# Fitting a nanobody to a bacterial ArsR-type protein

The target is a bacterial protein with an ArsR-type helix-turn-helix domain, a fold common among transcriptional regulators. The site lies along a helix near its C-terminus and takes in neighboring loops.

Target sequence: MHLITVKLEEVFQALADRTRIRIMRLLVDTGEEICLCELVDSLQELQYKLSRHLKTLRQAGLLTTIKDGRWLYHRLVTGSPTMGPLSDLIRSVPDEDDVFSGDLARFRERICLREDGRCRVGIQTSDLATGAR

Starting nanobody: QVQLVESGGGLVQAGGSLRLSCTASGYEGSFLMMAWYRQAPGKERELVAAIMLSRRTYYADSVKGRFTISRDNTKNTVSLQMDSLKPEDTAVYYCNAVLSTGRRAGLIKFWGQGTQVTVSS

Folding the sequences together gives this model.
Amino acid sequence: MHLITVKLEEVFQALADRTRIRIMRLLVDTGEEICLCELVDSLQELQYKLSRHLKTLRQAGLLTTIKDGRWLYHRLVTGSPTMGPLSDLIRSVPDEDDVFSGDLARFRERICLREDGRCRVGIQTSDLATGAR
Amino acid sequence: QVQLVESGGGLVQAGGSLRLSCTASGYEGSFLMMAWYRQAPGKERELVAAIMLSRRTYYADSVKGRFTISRDNTKNTVSLQMDSLKPEDTAVYYCNAVLSTGRRAGLIKFWGQGTQVTVSS
């Protein structure tokens, strides 16, 4: 359930960023709930930057966070009448430099490290975990 | 049915080397990932090294620069060259191979029986 109603202009504001579009595209294309560590290794972006982007997307009502043990999973909000059309739009964005396909390919390999479908290992690209402290 | 058979474990002095090998039988395609995990008594199993079909490799920080993973897709074999061994590397080492189920994130994992590596001081 959405905790609040979010205006459409706030949604577009949250999507006005290349990295946030990459996050959304990966979630839409896979239909998965994804850990921050998996996003770091898949997008090859600094952990602190992705954490900020995820907060922005959550505040815009586009994704939710679910805790399972020590791991936080991020997934698309469902049940909103605007999320279906929005997902279709995200899916239609051209992949002109293979950015989205690269993210997806890295993700598909990265989830091989899950056990019983759940995250067990942290960030594997260690330089990205040591960004701004 | 897929079977993983490990070999190459044993007792070695600190500073020494061992090479682990694992061959998968009962599958004619290539695995998406092949990997080595280890478990010391009283500890959780941990990833040591993984190698993807793309040949991208992953290593635990504790073994970087000392261990080298490689795979031979023709034989469905994964190997772990372990150099500069330390007593802390003492554990049962397990071979792991992973397939996609054809679903988005669906995976099937296969495990070997494990091979003991003991590094004496």

Numbering runs sequentially along each chain, not by an antibody scheme. All structures and binding effects here are computed, not measured. Each variant is built on the baseline, the best design up to that point, and compared with it.

## The surface around target Cys112

At the outset, binder Leu32, Met33, Val98 and Leu107 gather around target Cys112, while the CDR2 loop faces target Glu109.

What does L32F/A105L/L107S do? Its predicted effect is negative. Binder Phe32 and Leu105 reach more of the target helix, but Ser107 gives up leucine's contact with target Ile111 and Cys112, and position 105 loses its backbone hydrogen bond to target Glu32. Serine may be too small and polar for this patch.

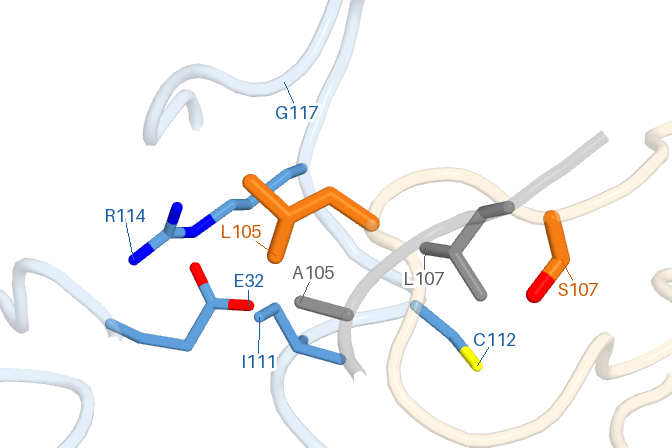
A105L and L107S near target Glu32, Ile111 and Cys112, with old side chains gray, new ones orange and target residues blue. The close-ups each come from a single predicted structure, whose polar contacts are dashed; only those that persist from model to model count as bonds in the text.

How does R56K/V98L/L107K fare? It is expected to reduce affinity sharply. In the baseline, binder Arg56 forms a salt bridge with target Glu109, and binder Val98 and Leu107 lie against target Cys112. The variant cannot be placed reliably, so its contacts are unknown, though a charge at 107 plausibly suits the nonpolar patch poorly.

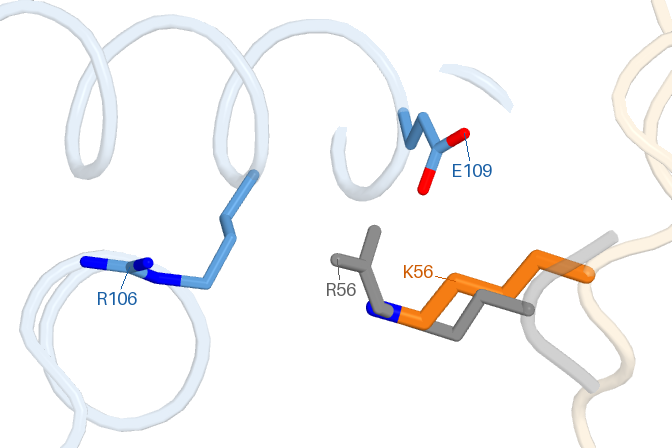
R56K beside target Arg106 and Glu109.

What about L32V/A50V/Y58V? The predicted effect is negative. The valines keep their predecessors' target partners: Cys112, Leu113 (faintly) and Gln124, respectively. Elsewhere, binder Arg45 loses its salt bridge to target Glu115 and binder Leu47 leaves target Leu113, hinting at a subtly altered fit.

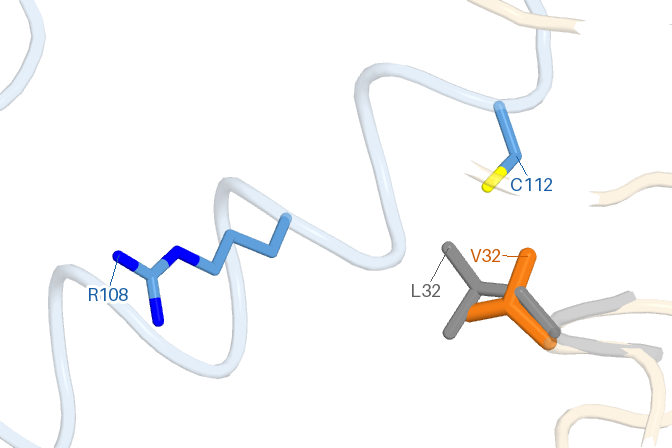
L32V beside target Arg108 and Cys112.

What happens with A105M alone? It is expected to enhance affinity, and becomes the baseline. Binder Ala105 met only target Glu32. Methionine forgoes that backbone hydrogen bond but extends among target Thr30, Glu32, Phe107, Arg108 and Ile111. Its long, flexible side chain probably fills space that alanine leaves empty, outweighing the contacts binder Arg104 loses with target Asp29 and Thr30.

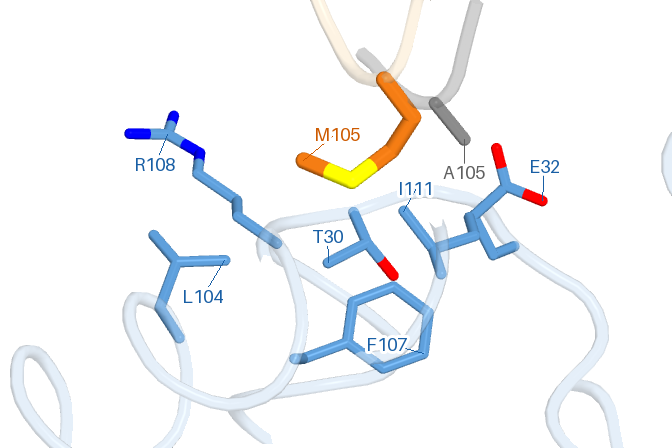
A105M among target Thr30, Glu32, Phe107, Arg108 and Ile111.

## CDR2 and CDR3 along the target helix

Where does A50L/S54D/Y58W lead? The predicted effect is strongly negative, and no dependable binding arrangement emerges. In the baseline, binder Ser54 hydrogen-bonds to target Glu109, which aspartate could repel. The larger leucine and tryptophan might also crowd target Leu113, which binder Ala50 grazes and Tyr58 rests against.

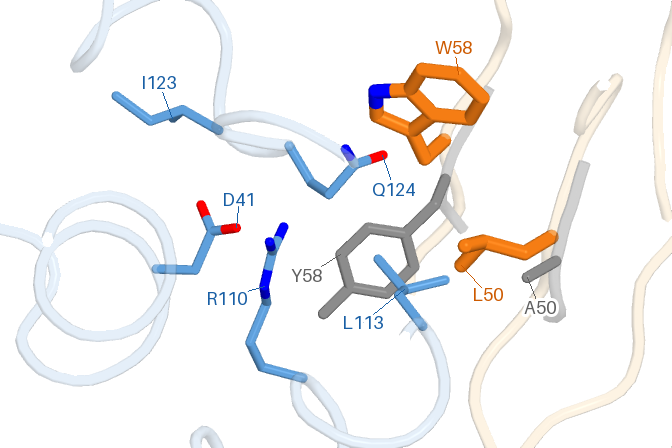
Y58W and A50L near target Arg110, Leu113 and Gln124.

How does R55L/R56P/S100N compare? Its predicted effect is positive, and all three changes are carried forward. Binder Arg55 had no lasting partner, whereas Leu55 nestles against target Asp41, Arg106, Glu109 and Arg110. The binder backbone at 53 and 55 now hydrogen-bonds to that glutamate. Binder Arg56, which had come to sit near the like-charged target Arg106, gives way to a proline against target Gln124. Binder Asn100 only brushes target Arg108. Closer packing and less repulsion are likely reasons, though no change is tested alone.

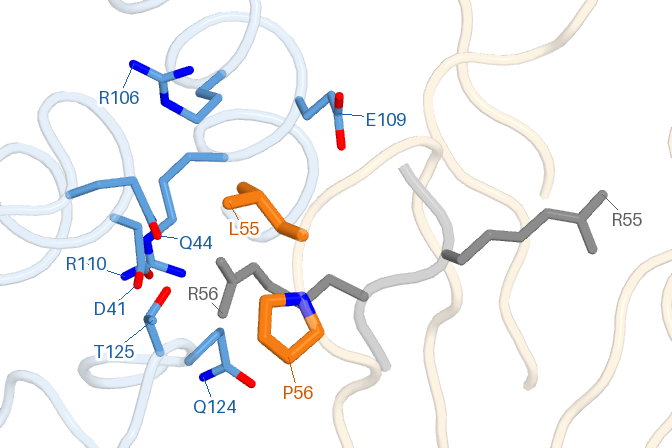
R55L and R56P near target Asp41, Arg106, Glu109, Arg110 and Gln124, with the old binder overlaid on the new pose.

Does N100A/M105F/K109R make a difference? The predicted effect is neutral, so the baseline stays. Binder Ala100 drops a marginal contact. Binder Phe105 keeps target Thr30 and Arg108 but trades Glu32, Phe107 and Ile111 for Leu104. Binder Arg109 hydrogen-bonds to the target backbone at Cys112 as well as Arg114, lysine's partner. Gains and losses may cancel.

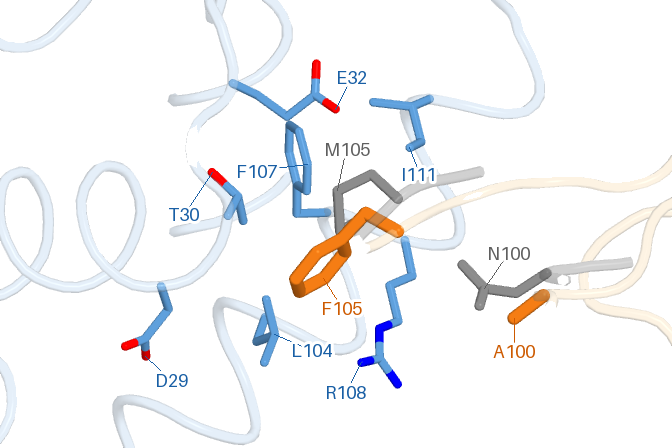
M105F and N100A near target Thr30, Leu104, Phe107, Arg108 and Ile111.

What comes of L53W/S54D/R104H? A large reduction in affinity is expected. The nanobody shifts, and binder positions 53 and 54 lose their hydrogen bonds to target Glu109. Binder Asp54 and His104 end up grazing target Pro85 and Arg18, outside the site. Repulsion between aspartate and glutamate is again a candidate, as is tryptophan's bulk.

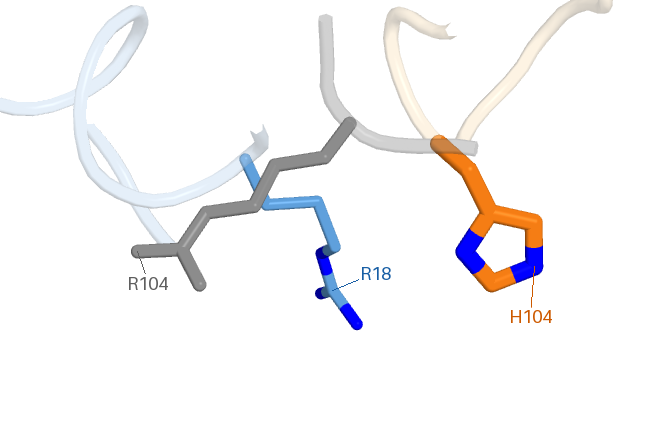
R104H near target Arg18, with the old binder overlaid on the new pose.

And P56L/M105D/L107V? The predicted effect is strongly negative. Binder Leu56 lacks proline's contact with target Gln124, Asp105 abandons methionine's pocket, and the shorter Val107 scarcely reaches target Ile111 and Cys112. Aspartate seems ill-suited to a partly nonpolar pocket bordered by target Glu32.

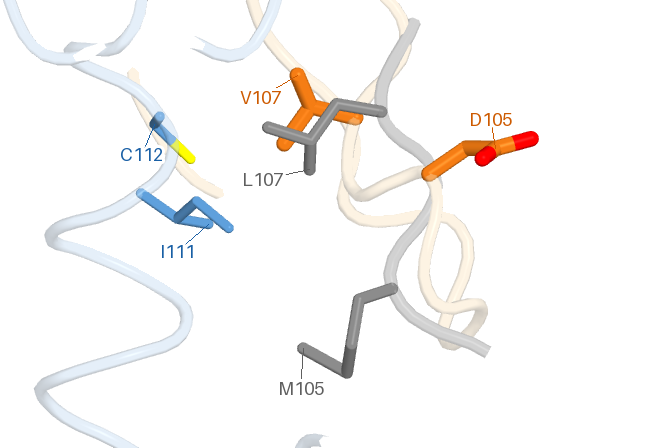
M105D and L107V near target Ile111 and Cys112, with the old binder overlaid on the new pose.

How does CDR2 respond to M52R/L53R/L55N? Affinity is expected to fall steeply. Binder Arg52 still meets target Glu109 but approaches the positive charge of target Arg110. Binder Arg53 loses the backbone hydrogen bond to that glutamate, and Asn55 retains none of leucine's contacts. With arginines flanking the glutamate, this surface may reward nonpolar packing more than added positive charge.

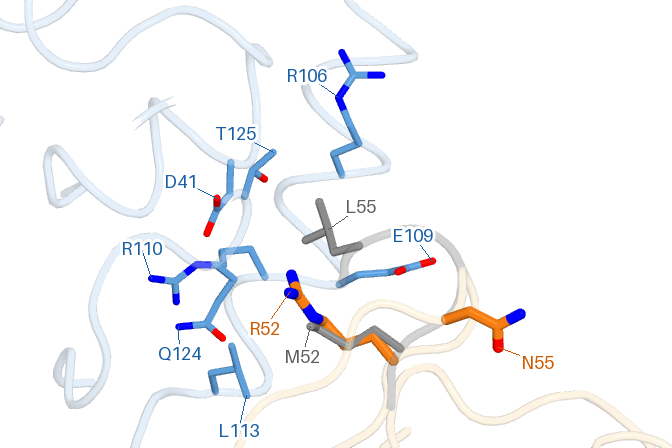
M52R and L55N near target Asp41, Arg106, Glu109 and Arg110.

## Contacts from target Arg108 to Arg114

What is the effect of M52L/T57S/K109R? It is expected to enhance affinity, and takes over as the baseline. Binder Leu52 stays against target Glu109 but lets go of Leu113, while binder Ser57 skims target Gln124 as threonine did. Binder Arg109 adds a hydrogen bond to the backbone of target Cys112, a natural role for its branched, donor-rich tip. That may help, but the same bond appeared in a neutral variant, so the contacts do not settle the cause.

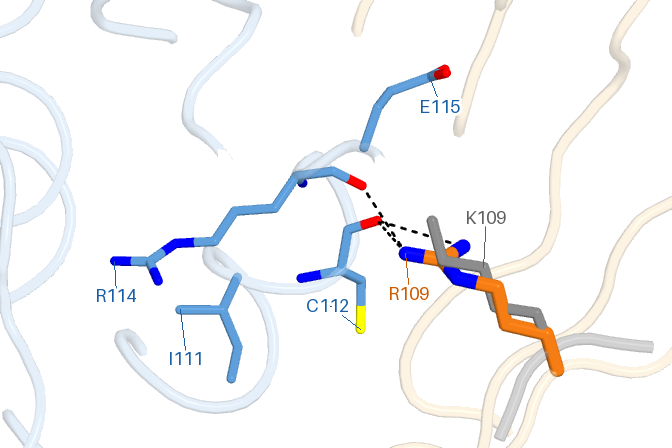
K109R beside target Cys112 and Arg114.

How does M33R/L53F/N100R turn out? Its predicted effect is strongly negative. Binder Arg33 gains a hydrogen bond to the backbone of target Cys112, and Phe53 keeps its backbone bond to target Glu109. However, binder Arg100 sits against the like-charged target Arg108, and binder Leu55 loses hold of target Glu109. These costs apparently outweigh the new bonds.

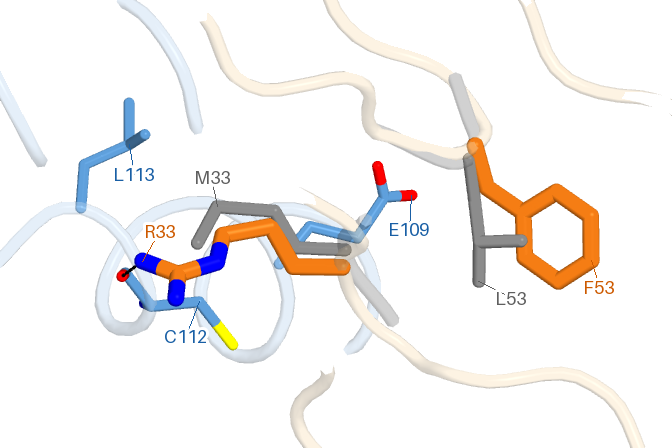
M33R and L53F near target Glu109, Cys112 and Leu113.

What follows from L52V/R104N/L107F? The variant is expected to reduce affinity greatly. Binder Val52 still touches target Glu109, but the backbone bonds from binder 53 and 55 to that residue disappear. Binder Asn104 loses arginine's hydrogen bonds to target Thr30 and Arg108, and binder Phe107 keeps target Ile111 but not Cys112. Both loops appear to loosen.

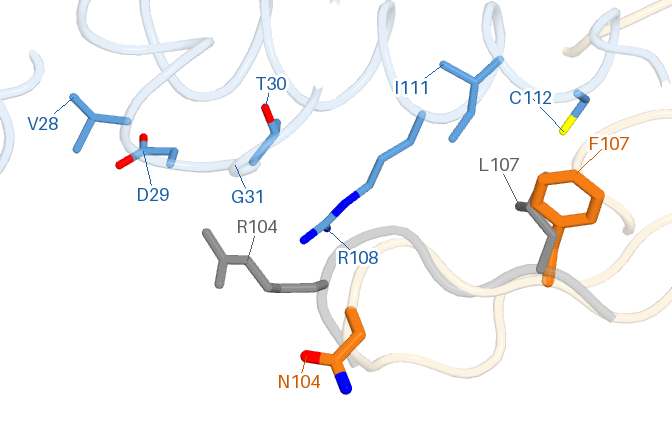
R104N and L107F near target Thr30, Arg108, Ile111 and Cys112.

What does R104K do by itself? Predicted affinity is essentially unchanged, and arginine is retained. Binder Lys104 keeps the backbone hydrogen bond to target Arg108 but loses the bond to the backbone of target Thr30, suggesting that the latter contributes little.

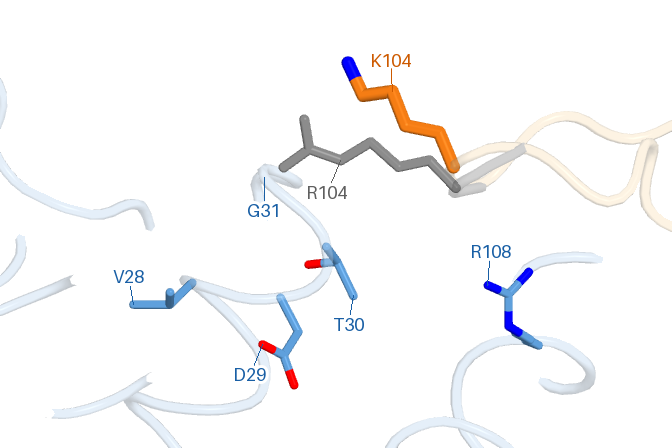
R104K near target Thr30 and Arg108.

How about L52Q/R104D/L107F? The predicted effect is negative. Binder Gln52 adds a hydrogen bond to the backbone of target Glu109 and reaches target Leu113. Binder Asp104, like lysine, keeps only the bond to target Arg108, while binder Phe107 again misses target Cys112. That gap or the charge reversal at 104 could be responsible.

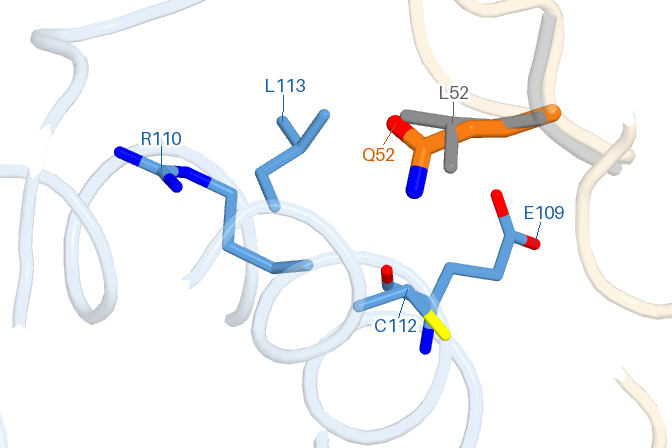
L52Q near target Glu109, Arg110 and Leu113.

## What this target wants

The best design overall carries M52L/R55L/R56P/T57S/S100N/A105M/K109R. Its interface is modelled with confidence, and it is expected to bind far better than the starting nanobody.

Final nanobody: QVQLVESGGGLVQAGGSLRLSCTASGYEGSFLMMAWYRQAPGKERELVAAILLSLPSYYADSVKGRFTISRDNTKNTVSLQMDSLKPEDTAVYYCNAVLNTGRRMGLIRFWGQGTQVTVSS

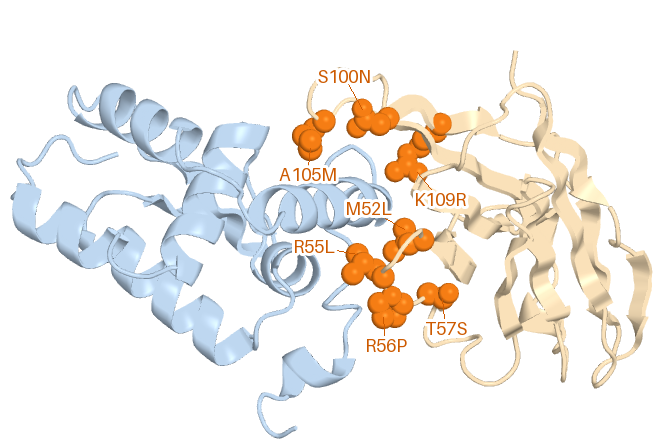
The final complex, with the target pale blue, the binder pale orange and side chains that differ from the start as orange spheres.

The predictions favor a long, nonpolar side chain at binder position 105, reaching toward target Phe107 and Ile111. Methionine there is the only gain traced to a single change. They also favor covering target Cys112 with binder Leu32, Met33, Val98 and Leu107. Every variant replacing that last leucine fares worse, though always alongside other changes.

In CDR2, the favored arrangement holds target Glu109 through binder Ser54 and the backbone at 53 to 55, with leucines at 52 and 55 for packing. Binder Pro56 and Tyr58 lie against target Gln124. In CDR3, arginine or lysine serves at 104, and arginine at 109 bonds to the target backbone.

The predictions disfavor combinations that put aspartate at binder 54 or 105, near target glutamates, or arginine at binder 52 or 100, near target arginines. Above all, they favor filling available space while preserving the hydrogen bonds around target Glu109.